The target is a DUF5071 domain-containing protein from Gammaproteobacteria, or possibly one domain of it: MKKQQSGCGSGSVKGFSTGSLYGIYTMRLVPVDKFDDEACENMMAASNEDLVPYIDDLLECLQDLNWPIAGPVSERLSTLGVELVKPVLDVLNSDDDVWKYWIVSHFLYQVEKEVFQLCRFKLNSIKLHPTKGEVEEEVHDVVCELLLARKTA

The starting design is an 83-residue minibinder: MKKTLSEKLKEALKEMKEGDLSDEEKKEKMREAQNLFLSSGKTRKSIKAFIELLEYILKNVKLTPKERRRIEKRIKRLKEVLK

In silico complex, binder last:
Amino acid sequence: MKKQQSGCGSGSVKGFSTGSLYGIYTMRLVPVDKFDDEACENMMAASNEDLVPYIDDLLECLQDLNWPIAGPVSERLSTLGVELVKPVLDVLNSDDDVWKYWIVSHFLYQVEKEVFQLCRFKLNSIKLHPTKGEVEEEVHDVVCELLLARKTA
Amino acid sequence: MKKTLSEKLKEALKEMKEGDLSDEEKKEKMREAQNLFLSSGKTRKSIKAFIELLEYILKNVKLTPKERRRIEKRIKRLKEVLK
């Protein structure tokens, strides 16, 4: 016998719905700091569909690949498809040359071929016309290396 | 029994110190350790182990001025992560 009260609009409803408010709050997918292993583990276990809304937030974890959670985040995020293209291009078009360095030297080696090919035009632009910051932070160097390593077949 | 990242980095350093490796072989081993480190989940212990490996290279391996500056910059940034 259920112990619900006759004002039971609350208790009984909660008992019948697993998609309730509690389901929404049971999984954090975005690390809150460089040591947030719990969210990182949740993110690694989540489906690609569940991660798509958080691509921008997860790319922010790649601002320094020396961070404890950055390696696993990079590897897991890299299995997504063309949904990565716009967020990656936004980083490559930004003024954050250190973030560009890590995206080019690490993340873009891991992404699928279709994603890489859709970013190639921007990588070629950096190769041919690097900004001063892109030279100083070695972004130009790592772009040239990446384009050689991932040449079209 | 699977080795942790810290254990793998300490083993790499031990091989550099005790092995009969040339300076170029030590630099290659450093590059392999760096690739492993960047791809892995890290702890404070593994960050400290990688700093120790890099400090060994600075002290014991012949480096160009550019190579030295790059390693010094990496150590500084790793110490900042520990703060």
């Amino acid at each position: 016998m259920k112990k619900q009260q006759s004002g039971c609009g609350s208790g009984s409803v909660k008992g019948f719905s697993t998609g309730s408010l509690y389901g929404i709050y049971t999984m954090r997918l975005v690390p809150v700091d460089k040591f947030d292993d719990e969210a990182c583990e949740n993110m690694m276990a989540a489906s690609n569909e569940d991660l798509v809304p958080y691509i921008d937030d997860l790319l922010e974890c790649l601002q320094d690949l020396n961070w404890p959670i950055a390696g696993p985040v990079s590897e897991r995020l890299s299995t997504l498809g063309v949904e990565l293209v716009k967020p990656v291009l936004d980083v490559l078009n930004s003024d954050d040359d250190v973030w560009k360095y890590w995206i080019v030297s690490h993340f873009l080696y891991q992404v699928e071929k279709e994603v890489f090919q859709l970013c190639r035009f921007k990588l070629n632009s950096i190769k041919l016309h690097p900004t001063k910051g892109e030279v100083e932070e070695e972004v130009h160097d790592v772009v040239c290396e990446l384009l050689l390593a991932r040449k079209t077949a | 029994m699977k080795k942790t990242l810290s254990e793998k980095l300490k083993e790499a350093l031990k091989e550099m110190k005790e092995g009969d490796l040339s300076d170029e072989e030590k630099k290659e081993k450093m590059r392999e350790a760096q690739n492993l480190f960047l791809s892995s989940g890290k702890t404070r212990k593994s960050i400290k182990a990688f700093i120790e490996l890099l400090e060994y290279i600075l002290k014991n391996v012949k480096l160009t001025p550019k190579e030295r500056r790059r390693i010094e910059k990496r150590i500084k940034r790793l110490k900042e992560v520990l703060k």

The site centres on a target loop containing Leu65, Asn66, Trp67 and Pro68, with aromatic and charged residues around it. At the start, binder Phe37, Leu78 and Val81 gather around target Asn66, binder Leu38 rests on target Leu65 and Trp102, and binder Lys42 hydrogen-bonds to the loop's backbone. Binder Arg70 and Lys73 pair with target Glu138 and Glu137, respectively.

All structures and outcomes here are computed predictions, with no laboratory measurement behind them. Each round adds substitutions to the best sequence so far, the working design, and is judged against it.

## Round 1

Q: What do M30Q/G41K do to the starting design?

A: They are predicted to boost binding, and both enter the working design. Binder Gly41, in a loop, only grazes target Pro68 and Pro72. Lysine lies against Pro72 and forms a salt bridge with target Asp37. That is a plausible source of the gain, since position 30 in helix 2 has no lasting target contact, but neither substitution is tested alone.

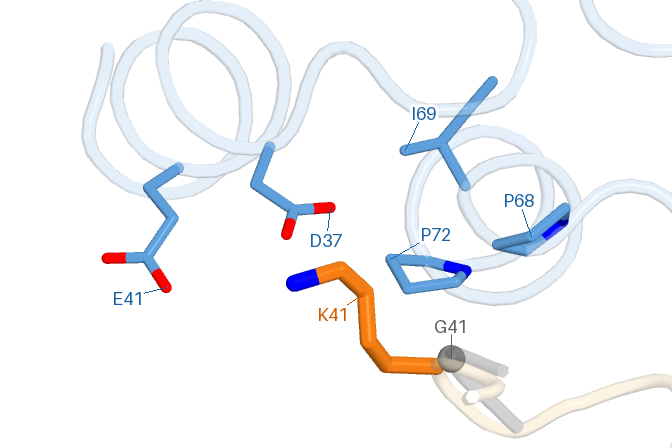
G41K, with the old side chain in gray, the new in orange, and target Asp37, Glu41, Pro68, Ile69 and Pro72 in blue. Each close-up shows one of several predicted models, with close polar atoms joined by dashes; some don't hold up in repeat predictions, and the text doesn't count them.

## Round 2

Q: How does Q34R/S46D compare?

A: It is superior by the score and becomes the working design. In helix 2, binder Gln34 has no stable partner, whereas the longer arginine hydrogen-bonds to target Tyr101. Position 46 in helix 3 stays out of contact. The new bond may outweigh the one lost between binder Lys42 and the backbone of target Trp67. In this design, binder Lys41 pairs with target Glu41.

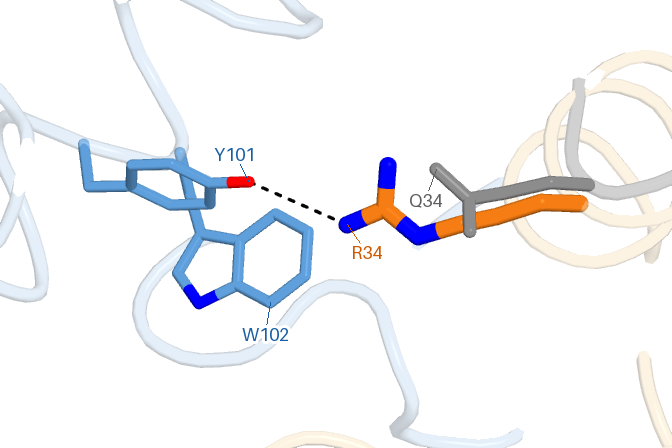
Q34R beside target Tyr101 and Trp102.

## Round 3

Q: What follows from S40N/L53I?

A: The variant is expected to be a weaker binder and is dropped. Binder loop residue 40 skims target Pro68, Gly71 and Pro72 as either serine or asparagine, and position 53 in helix 3 does not engage the target. The contacts leave the decline unexplained.

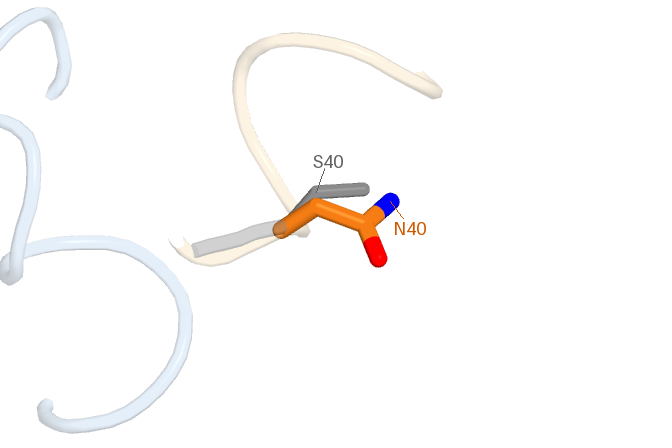
S40N, with no target residue near enough to draw.

## Round 4

Q: How does the design respond to K8I/S40N?

A: It is far inferior by the score, so neither substitution stays. Binder Asn40 again only brushes the target, and position 8 in helix 1 has no regular contact before or after. Replacing a charged, helix-friendly lysine with branched isoleucine might disturb the binder's own fold.

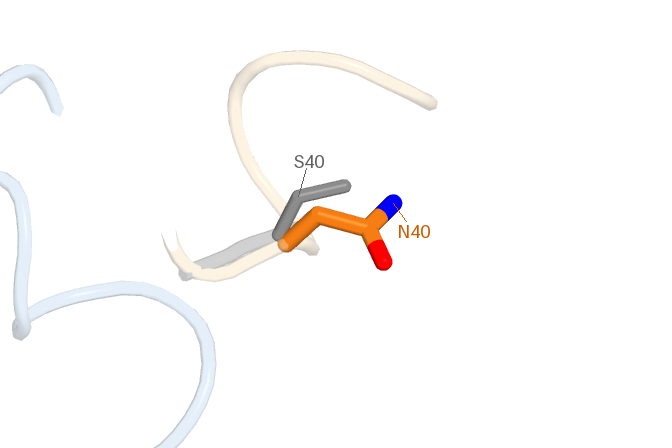
A close view of S40N on the binder.

## Round 5

Q: What is the effect of S6T/L53I?

A: Predicted binding is essentially unchanged, and the working design stands. Both are conservative swaps without steady target contacts, in binder helices 1 and 3. The apparent tolerance of L53I points toward S40N as the liability in round 3.

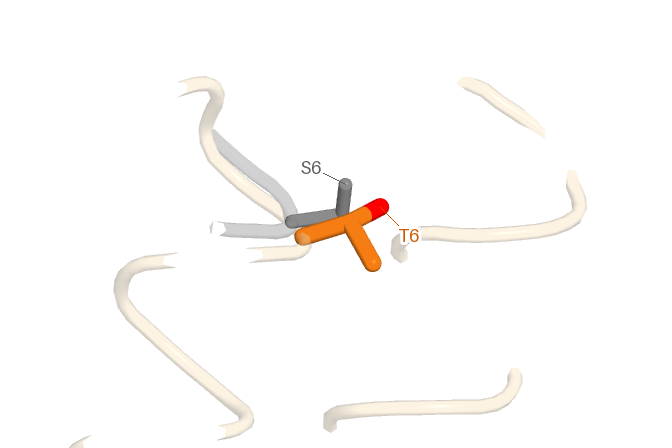
S6T, with no target residue in drawing range.

## Round 6

Q: Where does M16I/S40N stand?

A: The pair is predicted to diminish binding and is set aside. Neither methionine nor isoleucine at binder position 16, in helix 1, engages the target, and Asn40 keeps serine's marginal contacts. Nothing at the interface accounts for the loss.

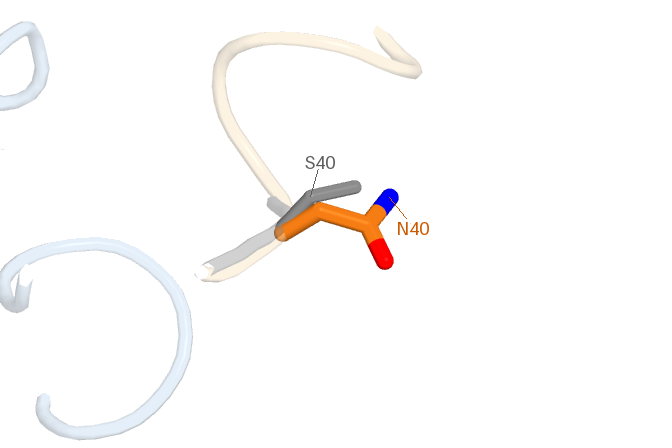
The binder around S40N.

## Round 7

Q: What happens with K66A/V81I?

A: A much weaker binder is expected, and the pair is discarded. In helix 4, Ala66 gives up lysine's salt bridge to target Asp141. Binder Ile81 sits against target Lys34, Asn66 and Trp67 but lacks valine's backbone hydrogen bond to Lys34. Binder Arg34 and Arg77 also lose their links to target Tyr101 and Glu137, although binder Lys41 gains a bridge to target Asp37. Either substitution could be behind these polar losses.

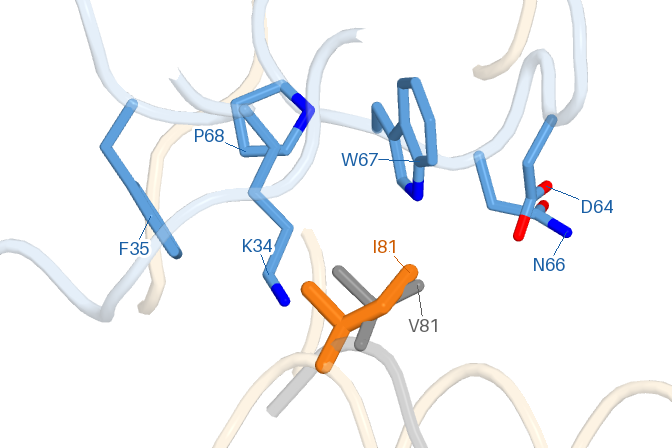
V81I among target Lys34, Asn66, Trp67 and their neighbours.

## Round 8

Q: How does F37Y/V81A fare?

A: By the score it is greatly inferior, and it is not kept. In binder helix 2, Tyr37 trades phenylalanine's packing against target Asn66 for a hydrogen bond, while the small Ala81 scarcely reaches target Lys34 and Asn66. Binder Leu38 and Lys42 lose packing with target Leu65 and Pro68, and salt bridges rearrange. A looser fit around the central loop is a likely cause.

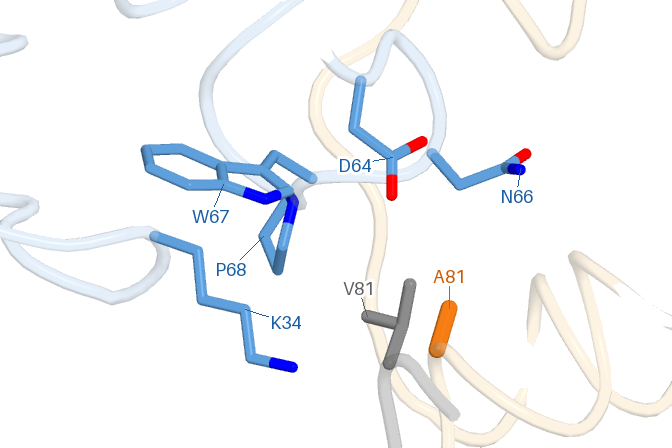
V81A facing target Lys34, Asp64, Asn66, Trp67 and Pro68.

## Round 9

Q: What comes of T43S/L53I?

A: The variant is about level by the score, so the working design remains. Neither binder loop position 43 nor position 53 holds a target contact. Binder Lys42 regains its hydrogen bond to the backbone of target Trp67 and stops packing against target Asn66, changes that may offset each other.

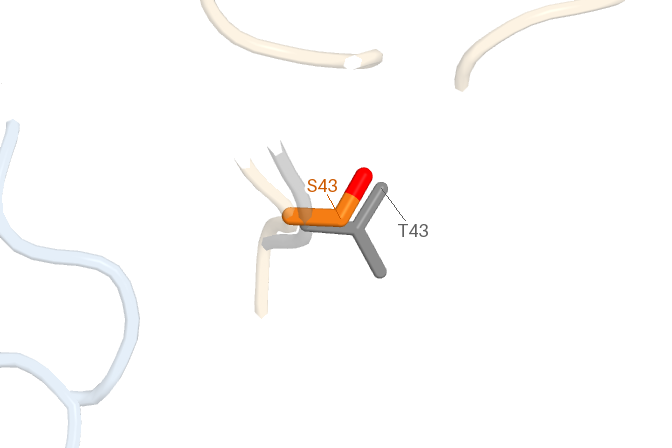
T43S, with no target residue close enough to show.

## Round 10

Q: What does L36V/S40N bring?

A: Binding is predicted to diminish, and the pair is left behind. Binder position 36 in helix 2 stays off the target, and position 40 remains at its fringe. All four variants carrying S40N fall back, suggesting that this binder loop prefers serine, though the substitution never appears alone.

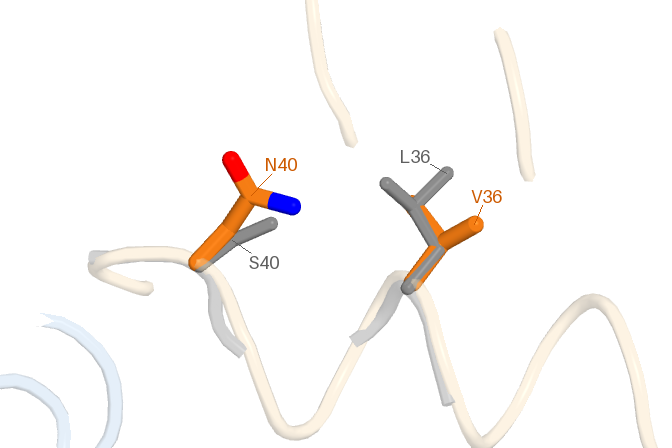
S40N and L36V on the binder.

## Round 11

Q: How does K8A/K41R measure up?

A: It is expected to bind about equally well and is not adopted. Binder Arg41 reproduces lysine's salt bridge to target Glu41 and its packing against target Pro72, so either long, positive side chain seems to serve. Binder Ala8 makes no lasting contact, and its tolerance suggests that losing Lys8 does not in itself explain round 4.

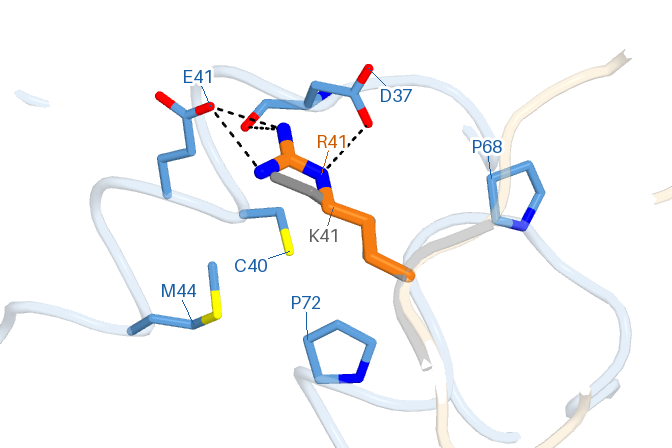
K41R near target Asp37, Glu41, Pro72 and surrounding residues.

## Round 12

Q: What results from K42R/E80L?

A: The substitutions are predicted to diminish binding sharply and are rejected. Binder loop residue Lys42 normally hydrogen-bonds to the backbones of target Leu65 and Pro68 and lies against Asn66 and Pro68, while binder Glu80 in helix 4 just grazes target Lys34. The variant cannot be placed reliably on the target, so its contacts are unknown. Arginine's broader tip may fit the loop poorly.

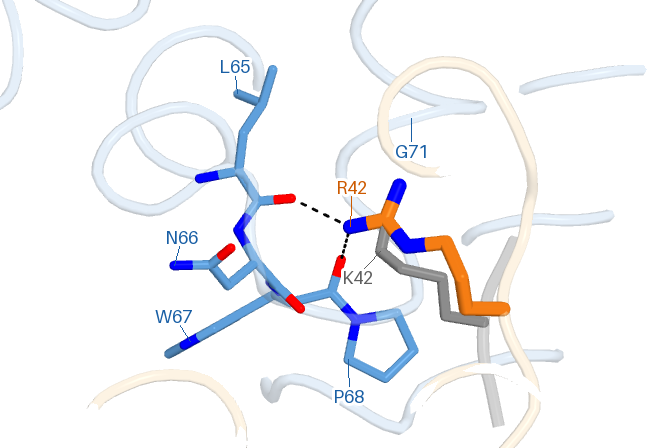
K42R with target Leu65, Asn66, Trp67, Pro68 and Gly71.

## Round 13

Q: How does K42P/K48R turn out?

A: It is far inferior by the score and goes no further. Again, no trustworthy binding arrangement emerges. Proline has neither lysine's amino group nor a backbone NH, and it restricts loop shape. That makes it a likelier culprit than the mild change at binder Lys48, a helix 3 residue with no steady partner on the target.

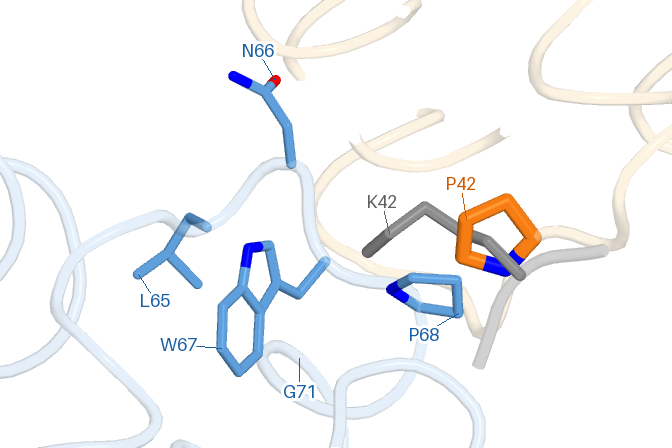
K42P alongside target Leu65 through Pro68, and Gly71.

## Round 14

Q: What is the verdict on I47L/R74K?

A: This is expected to be a weaker binder, so the working design holds. Binder Ile47 in helix 3 rests on target Pro68, which leucine hardly reaches. In helix 4, Lys74 loses arginine's faint contact with target Tyr101. Shape and reach may matter even when the chemistry is similar.

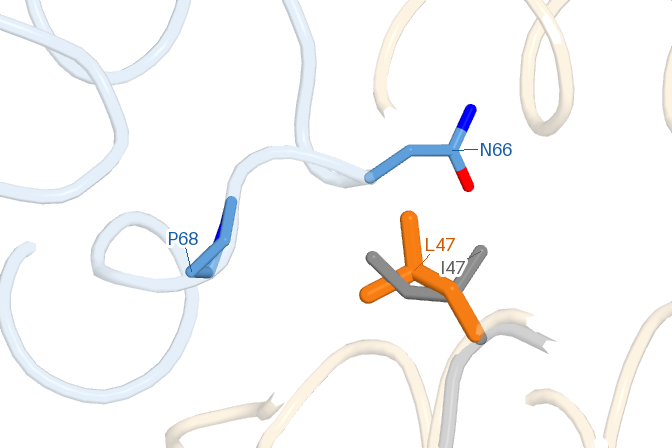
I47L next to target Asn66 and Pro68.

## Round 15

Q: What do L38F/R74W do?

A: They are predicted to diminish binding greatly, and neither is retained. In helix 2, binder Phe38 keeps leucine's partners, target Leu65 and Trp102, and adds Asn66. Binder Trp74 also settles against Trp102. However, binder Arg34, Lys42 and Arg77 lose contacts with target Tyr101, Asn66 and Glu137, respectively. Despite some gains elsewhere, the added bulk may displace more useful interactions.

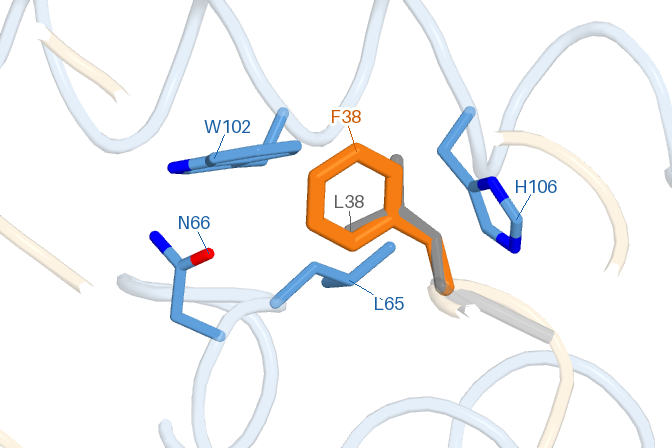
L38F amid target Leu65, Asn66, Trp102 and His106.

## Round 16

Q: Where does R34H/V81A land?

A: It is markedly inferior by the score and is dropped. The shorter binder His34 loses the hydrogen bond to target Tyr101. Binder Ala81 keeps the backbone bond to target Lys34 and the contact with Asn66, but no longer meets Trp67. Both losses may contribute, and a new bridge from binder Arg70 to target Glu145 apparently cannot compensate.

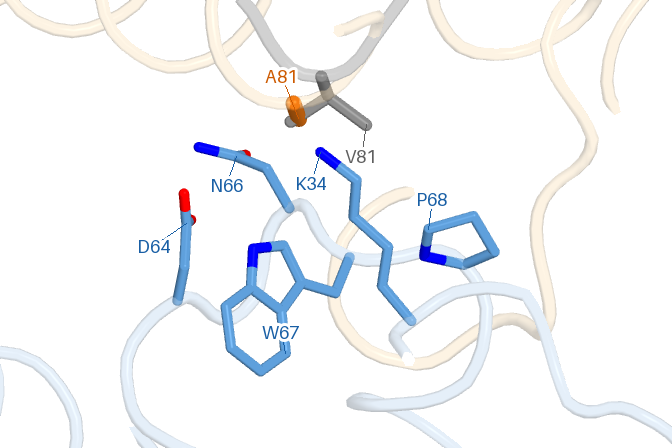
V81A shown with target residues including Lys34, Asn66 and Trp67.

## Round 17

Q: How does L38W/E80V perform?

A: The variant is expected to be a far weaker binder and is not kept. Binder Trp38 retains target Leu65 and Trp102 and extends to His106, while Val80, like glutamate, only skims target Lys34. Binder Lys41 gains a bridge to target Asp37, but binder Arg34 loses target Tyr101. As in round 15, a large ring at position 38 may crowd out that bond.

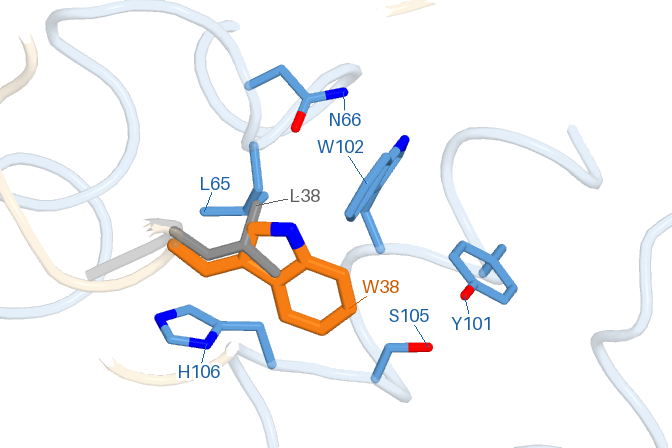
L38W with target residues including Leu65, Tyr101, Trp102 and His106.

## What the target wants

The best design is the one from round 2, carrying M30Q/Q34R/G41K/S46D: MKKTLSEKLKEALKEMKEGDLSDEEKKEKQREARNLFLSSKKTRKDIKAFIELLEYILKNVKLTPKERRRIEKRIKRLKEVLK

It is far superior to the start by the score, and its interface is predicted with confidence.

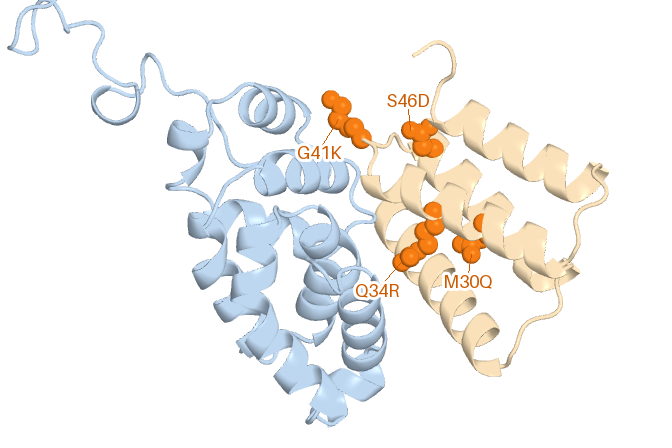
The whole final complex, with the target in pale blue, the binder in pale orange and side chains that differ from the start as orange spheres.

The predictions favor a close fit around the target's Leu65 to Pro68 loop, with binder Lys42 bonding to its backbone and the nonpolar Phe37, Leu38, Ile47, Leu78 and Val81 packed against it. Around that core they favor long, positive binder side chains: Arg34 for target Tyr101, lysine or arginine at 41 for target Glu41, and Lys66, Arg70, Lys73 and Arg77 for the acidic patch of target Glu137, Glu138 and Asp141.

They disfavor variants that replace binder Lys42, put an aromatic ring at 38, resize Val81 or carry asparagine at 40. Because substitutions come in pairs, each of these preferences is an inference. Overall, the predictions favor adding polar contacts at the rim while preserving the shape of the core.